On peptide methionine sulfoxide reductase MsrA, the target, the binder covers a surface of helices and loops that mixes aromatic rings, valines, glycine backbone and scattered charges. All structures and binding outcomes here are computational estimates, and none has been measured.

Target sequence: MEKATFAAGCFWGVQVKFARLDGVISTQVGFTGGHKENPTYEEVCSDETGHAEAVEVTFDPEKISYEQLLDVFWSIGKGVDVGSQYRSAIFYHSEEQKKLAEKSKPPLAVTKIVPASTFWRAEEYHQEYYKKTGRCGC

The starting design, a 65-residue minibinder: PPPLDPNNPAAVARHRRRMRRLGRRLLRKARAGDPTVTPETVDMLRDVFYLVGLRDSFEELRRAI

Backbone model:
């Protein structure tokens, strides 16, 4: 099994896009890429911790490739300058992931491609929020 | 996501003000022809705008793309 970590706006909707994919074993939402340890949700909302809202995807590479996950990520968009919380970013877990992410980056994308760091799991009520509340994640 | 604690409406209001500023910045970028402001990119923020009561602001942004 392998991990992939993506930030692309509000992680409630991003989680839906990955969790529904065949070959994805599990997903969690959280905060990563910043400097504050053990961040609370409210601290991240200040936009001063440097953290992004992100989804960590655990997948079976025999069933779905990292390139297929990248296709889903880029279908969300190329990102805009929106501060740290909702930014577009790919947090790679290996040199192969870095290489593939860089190769996949469309023109004009503002997405940052950086090494994965500590993933701070968000509070349980954020996990699978749209699935649990019955809201459409559109 | 925005803070949704019903016992802390001030947190919702602070997040709404932040999102209103962000929405105005994105609208300026869209009107200036910034190619990174696309339906796909902004739609990932739709629920955040809606939840803080900025549906009209989001719809205006979406129309400008």
């Amino acid at each position: 099994m392998e991990k992939a970590t993506f930030a692309a706006g509000c992680f409630w909707g991003v989680q839906v896009k990955f969790a529904r994919l065949d070959g994805v074993i599990s997903t969690q939402v959280g905060f990563t890429g910043g400097h504050k340890e053990n961040p609370t949700y409210e601290e991240v909302c200040s936009d001063e911790t440097g953290h992004a809202e992100a989804v960590e995807v655990t997948f079976d590479p025999e069933k779905i490739s990292y390139e297929q996950l990248l296709d889903v990520f880029w279908s969300i968009g190329k990102g805009v300058d929106v501060g740290s919380q909702y930014r577009s970013a790919i947090f790679y877990h290996s040199e192969e992931q870095k290489k593939l992410a860089e190769k996949s980056k469309p023109p004009l994308a503002v997405t940052k491609i950086v090494p994965a760091s500590t993933f701070w799991r968000a509070e349980e009520y954020h996990q699978e929020y749209y699935k649990k509340t019955g809201r459409c994640g559109c | 996501p925005p803070p949704l604690d019903p016992n802390n409406p001030a947190a919702v209001a602070r997040h709404r003000r932040r999102m209103r500023r962000l929405g105005r910045r994105l609208l300026r970028k869209a009107r200036a022809g910034d190619p990174t402001v696309t339906p796909e990119t902004v739609d990932m923020l739709r629920d955040v705008f809606y939840l803080v009561g900025l549906r009209d602001s989001f719809e205006e942004l979406r129309r400008a793309i």

The binder's opening loop lies against target Trp12 and Tyr41. Its first helix runs from target Cys45 past Tyr86 to Val80 and Val82, and its second from target Gly79 past Cys10 to Tyr130. Each variant is made from the best design so far, the incumbent, and compared with it. Substitutions carry forward only when a variant becomes the incumbent.

What does L4I do in the binder's opening loop?

Result: It is predicted to be very harmful. Leu4 rests against target Trp12, whereas the variant cannot be placed reliably on the target. Isoleucine branches closer to the backbone, which may suit this loop poorly.

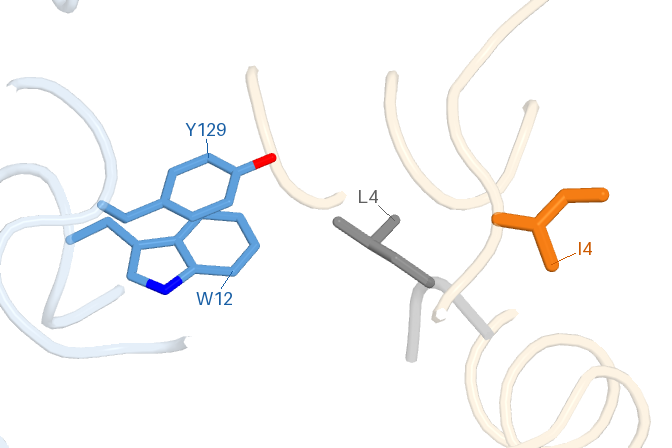
L4I with target Trp12 and Tyr129, showing the old side chain in gray, the new one in orange and target residues in blue. The close-ups each come from a single predicted structure, whose polar contacts are dashed; the discussion ignores those that don't recur across predictions.

How does R25H in the first helix fare with L45R in the second?

Result: The pair comes out far behind in the prediction. Arg25 had hydrogen-bonded to the backbone of target Asp81, and Leu45 had leaned on target Tyr86; now no dependable binding arrangement emerges. Burying a charge at position 45 is a plausible cause, though either substitution could be responsible.

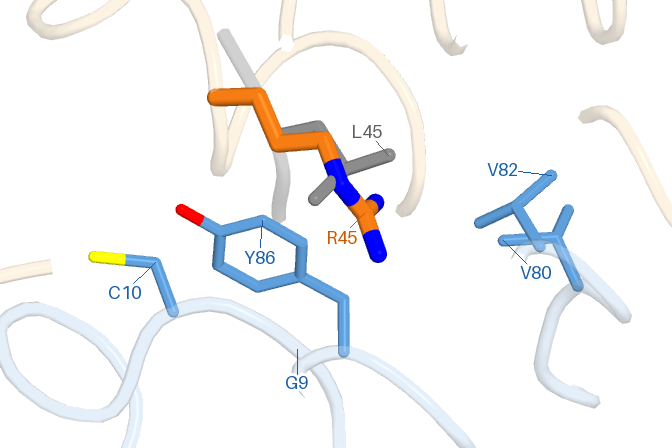
L45R with target Gly9, Cys10, Val80, Val82 and Tyr86.

What about two loop substitutions, P3W and T36Y?

Result: Together they are predicted to be very harmful. Pro3 sits against target Tyr41, while Thr36 only grazes the region around target Val80. Two large rings may be hard to accommodate, but the variant's placement is too uncertain to tell.

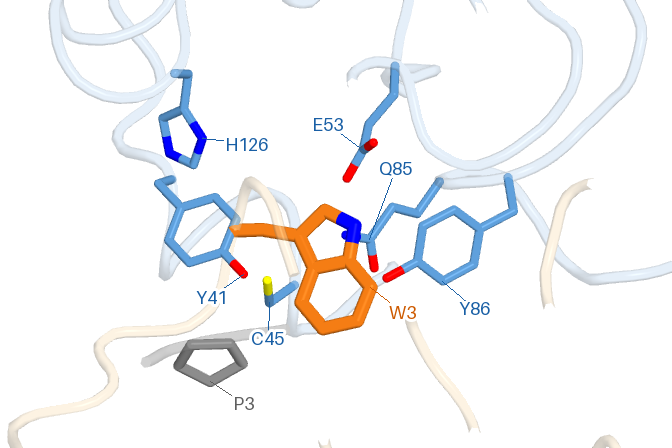
P3W laid onto the earlier design's pose, with target Tyr41, Cys45 and Tyr86.

What happens when L4E puts a charge in the opening loop?

Result: The variant comes out behind in the prediction. Glu4 trades leucine's contact with target Trp12 for one with Tyr125 and lies near target Glu123, where the like charges probably repel. Binder Pro2 and Pro3 also lose contacts with target Tyr41, although His15 gains a hydrogen bond to it.

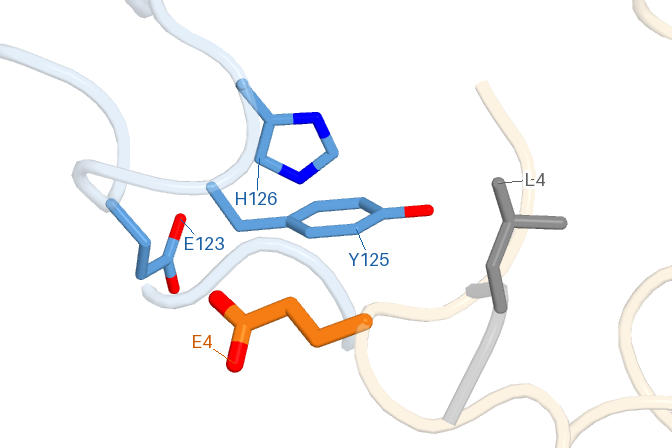
L4E with target Glu123, Tyr125 and His126, the old binder laid onto the new pose.

How does P1N at the binder's tip turn out?

Result: The predicted harm is large. Pro1 nestles among target Cys10, Phe11, Trp12, Tyr41, Glu53 and His126, and its backbone hydrogen-bonds to Tyr41. The variant has no reliable placement, suggesting that a flexible, polar residue is a poor stand-in for the compact ring.

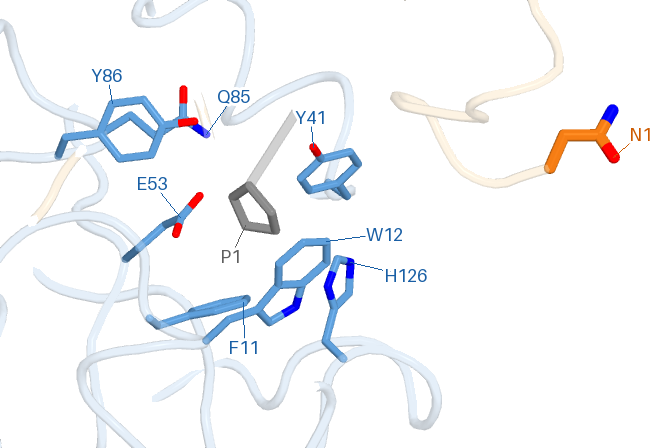
P1N laid onto the earlier design's pose, with target Phe11, Trp12, Tyr41 and His126.

What follows from T41I and M44N in the second helix?

Result: This variant comes out far ahead in the prediction and becomes the incumbent. Met44 lay against target Gly13, Val14 and Ile76; Asn44 instead meets target Gly9 and Cys10 and hydrogen-bonds to the Cys10 backbone. Ile41 keeps threonine's contact with target Gly79 but gives up Val80, and binder Leu22 gains contact with target Tyr86. A short amide plausibly suits the exposed backbone, though this pair alone cannot assign the credit.

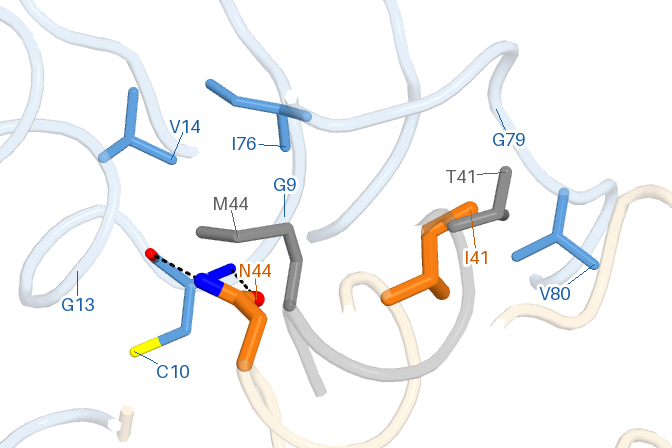
T41I and M44N with target Gly9, Cys10, Gly13, Val14, Ile76, Gly79 and Val80.

What if N44M restores methionine while Ile41 stays?

Result: The reversal is predicted to be very harmful. Met44 returns to target Gly13, Val14 and Ile76, and the hydrogen bond to Cys10 disappears. This isolates Asn44 as important and suggests that a well-placed polar group is worth more here than hydrophobic bulk.

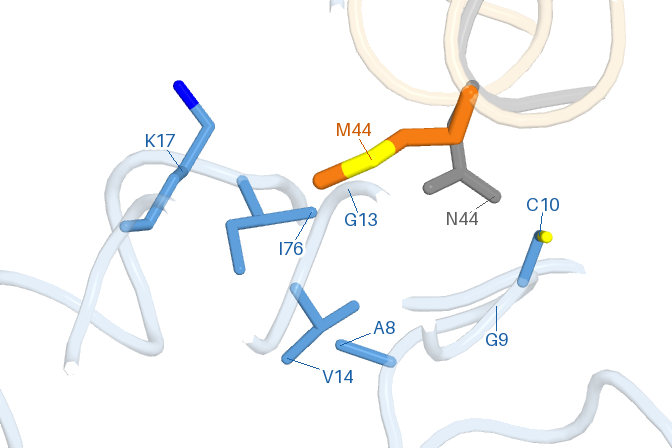
N44M with target Gly9, Cys10, Gly13, Val14 and Ile76.

How do the neighbouring substitutions D43N and N44H compare with the incumbent?

Result: They fall far behind in the prediction, with no trustworthy placement. Asp43 has no stable target contact, so suspicion falls on position 44, without proof. Histidine can form hydrogen bonds, but its ring may not fit where asparagine meets target Cys10.

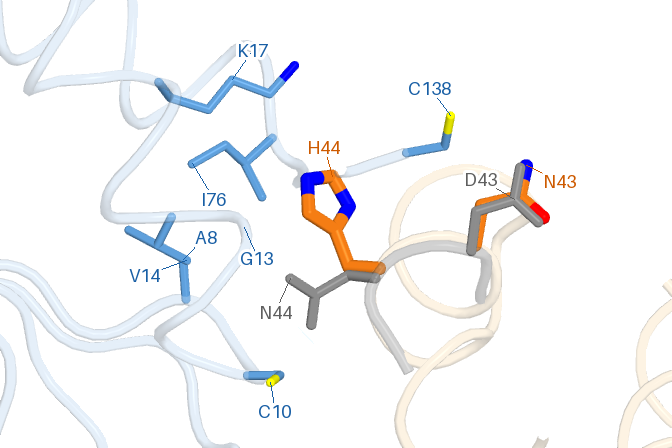
D43N and N44H with target Cys10, Gly13, Val14 and Cys138.

And D43E with D47N, also in the second helix?

Result: This combination is predicted to be very harmful. Glu43 merely brushes target Cys138, and Asn47 retains aspartate's packing and hydrogen bond with target Tyr130. Binder Arg46 loses its hydrogen bond to the backbone of target Cys136. These small shifts hardly explain the drop, though removing a negative charge near target Arg135 may contribute.

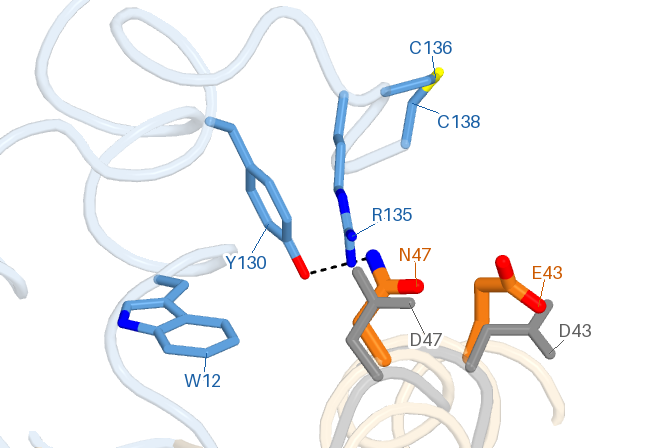
D43E and D47N with target Tyr130, Arg135, Cys136 and Cys138.

What does I41V do in combination with N44M?

Result: The variant lands far behind in the prediction. Val41 touches target Val80 as well as Gly79, but Met44 again abandons target Cys10 for Gly13, Val14 and Ile76. N44M was very harmful by itself, so valine need not be to blame.

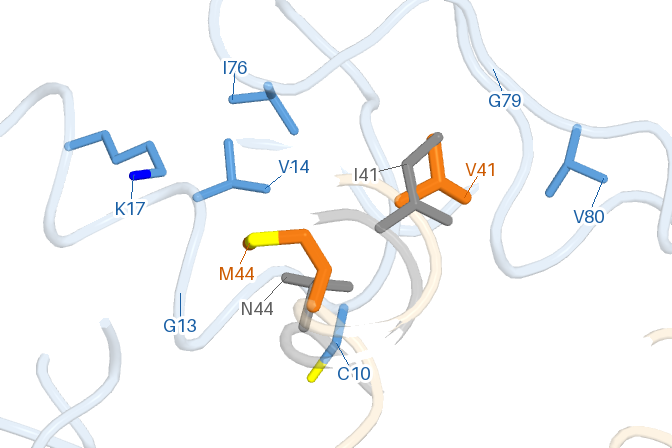
I41V and N44M with target Cys10, Gly13, Val14, Ile76, Gly79 and Val80.

What happens when D47E lengthens an acidic side chain?

Result: It is predicted to be harmless but no improvement, so the incumbent stays. Glu47 loses the hydrogen bond to target Tyr130 while still lying against its ring, and adds contact with target Trp12 and a salt bridge to Arg135. The gains and loss appear to balance.

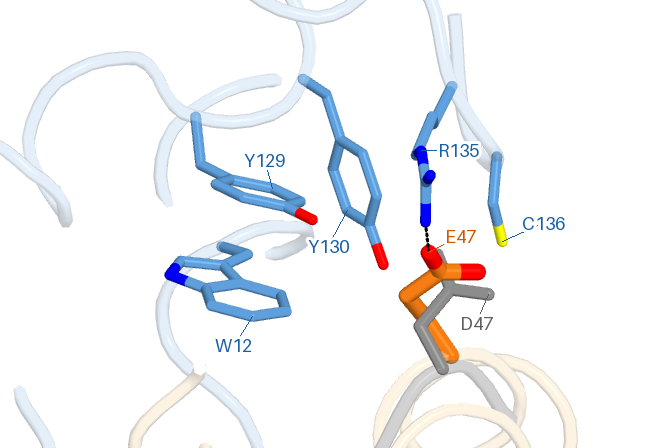
D47E with target Trp12, Tyr130 and Arg135.

How does L45F, a ring in the second helix, fare?

Result: It comes out about level in the prediction and is not kept. Phe45 preserves leucine's contact with target Tyr86 and also reaches Cys10, while binder Asn44 loses touch with target Gly9. The site seems to accept a larger hydrophobic residue without rewarding it.

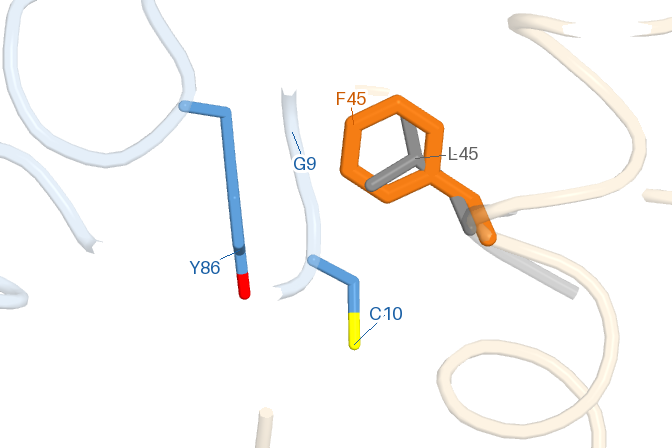
L45F with target Gly9, Cys10 and Tyr86.

What do P1M and P3W do to the opening loop?

Result: They are predicted to be very harmful. Trp3 extends proline's contact with target Tyr41 to Trp12, Tyr125 and His126, but Met1 leaves the aromatic pocket that held Pro1 and only skims target Tyr125. Removing two prolines may loosen the loop more than the new contacts can repay.

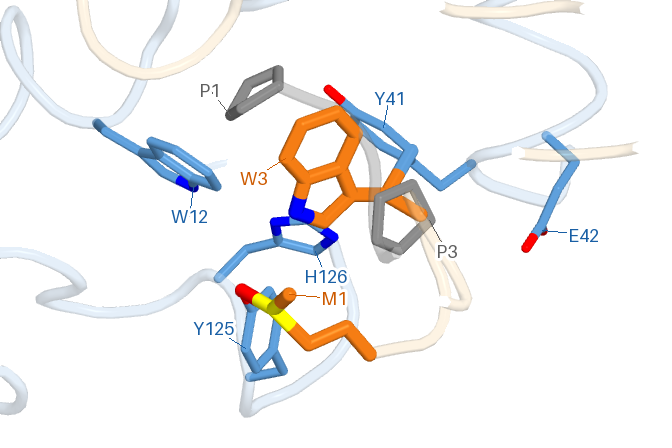
P1M and P3W with target Trp12, Tyr41, Tyr125 and His126, the old binder laid onto the new pose.

What is the effect of L26E in the first helix?

Result: The prediction puts it far behind. Leu26 covers target Val80 and Val82, and with glutamate the binder finds no convincing position. Those hydrophobic side chains probably offer nothing to offset stripping water from a charge.

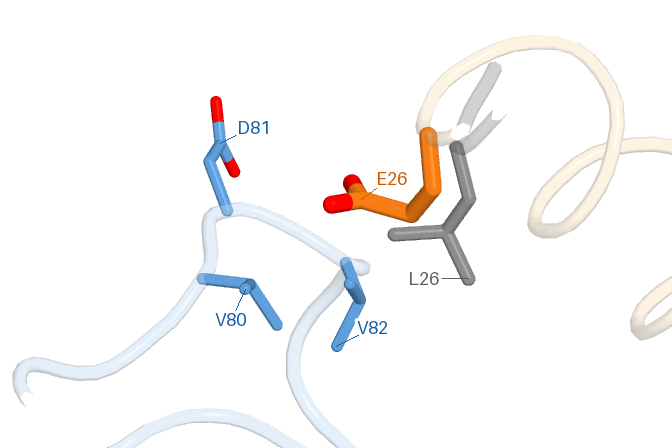
L26E with target Val80, Asp81 and Val82.

How do P1I and P2M fare together at the tip?

Result: The pair is predicted to be harmful. Ile1 keeps none of proline's contacts, and Met2, like Pro2, only brushes the area around target Tyr41. Binder Pro3 gains contact with target His126, apparently too little to make up for the vacated pocket.

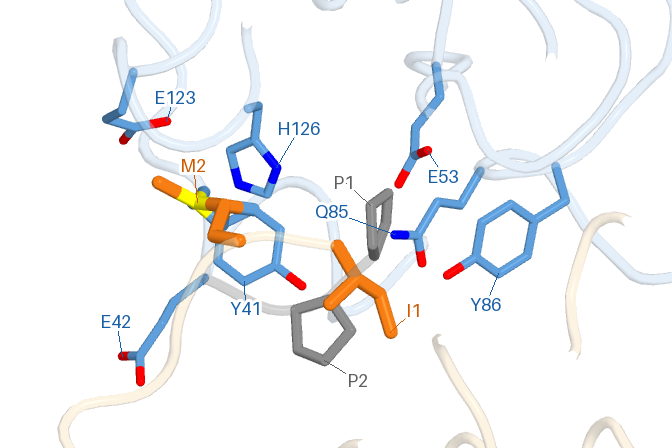
P1I and P2M with target Tyr41, Glu42, Glu53, Glu123 and His126.

What about P1L with A11E in the first helix?

Result: This variant trails far behind in the prediction. Leu1 moves from the pocket to target Phe31, Pro39 and Thr40, and binder Leu51 loses contact with target Trp12. Position 11 has no lasting contact before or after, so the displaced tip is the likelier cause, though it is not isolated.

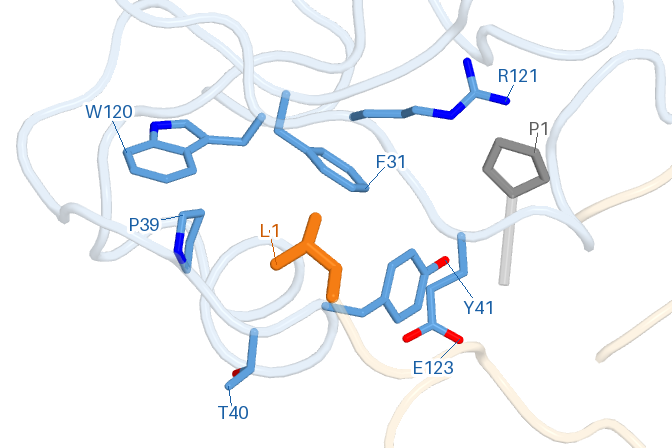
P1L with target Phe31, Pro39 and Thr40, the old binder laid onto the new pose.

What does H15I do in the first helix?

Result: It is predicted to be helpful, and the variant becomes the incumbent. His15 touched target Cys45; Ile15 rests on both Cys45 and Tyr41, whose sulfur and ring plausibly suit a nonpolar partner. Binder Leu4 also gains contact with target Tyr41, although Pro1 loses target Cys10 and Trp12, and Val48 loses target Cys10.

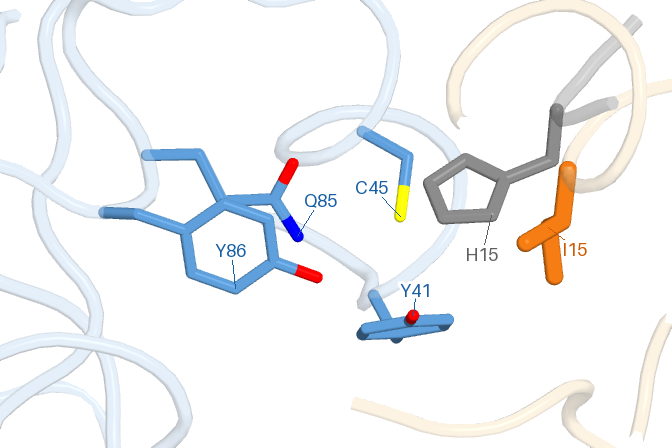
H15I with target Tyr41, Cys45, Gln85 and Tyr86.

The best design overall carries H15I, T41I and M44N. It comes out far ahead of the start in the prediction, with a confidently modelled interface.

Final sequence: PPPLDPNNPAAVARIRRRMRRLGRRLLRKARAGDPTVTPEIVDNLRDVFYLVGLRDSFEELRRAI

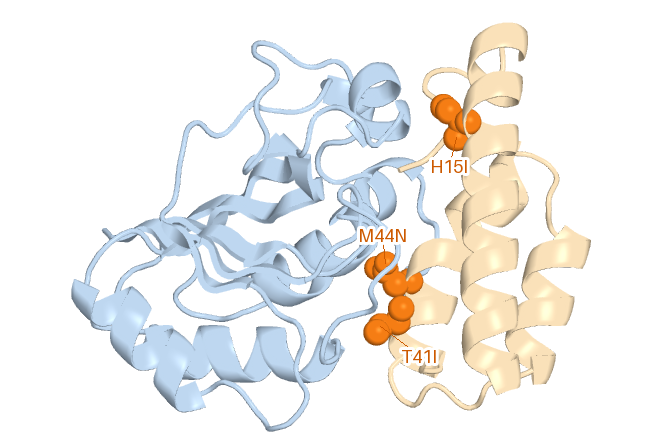
The whole final complex, with the target in pale blue, the binder in pale orange and side chains that differ from the start as orange spheres.

Against this target, the predictions favor a short amide at binder position 44, where asparagine bonds to the backbone of target Cys10, and a hydrophobic residue at 15, against target Tyr41 and Cys45. Ile41 lies on target Gly79, but its own contribution is unresolved. They also favor nonpolar side chains at 26, over target Val80 and Val82, and at 45, where leucine or phenylalanine meets target Tyr86. Either acidic residue serves at 47, beside target Tyr130 and Arg135. Binder Arg14 and Arg18 form salt bridges with target Glu42 and Asp47, respectively, though neither is varied here.

The predictions disfavor glutamate at binder positions 4 and 26, methionine at 44 and, less certainly, histidine at 44 and arginine at 45. They also favor leaving the opening prolines and Leu4 alone: every variant that alters them falls behind, even though Pro1 is no longer among the steady contacts in the final model.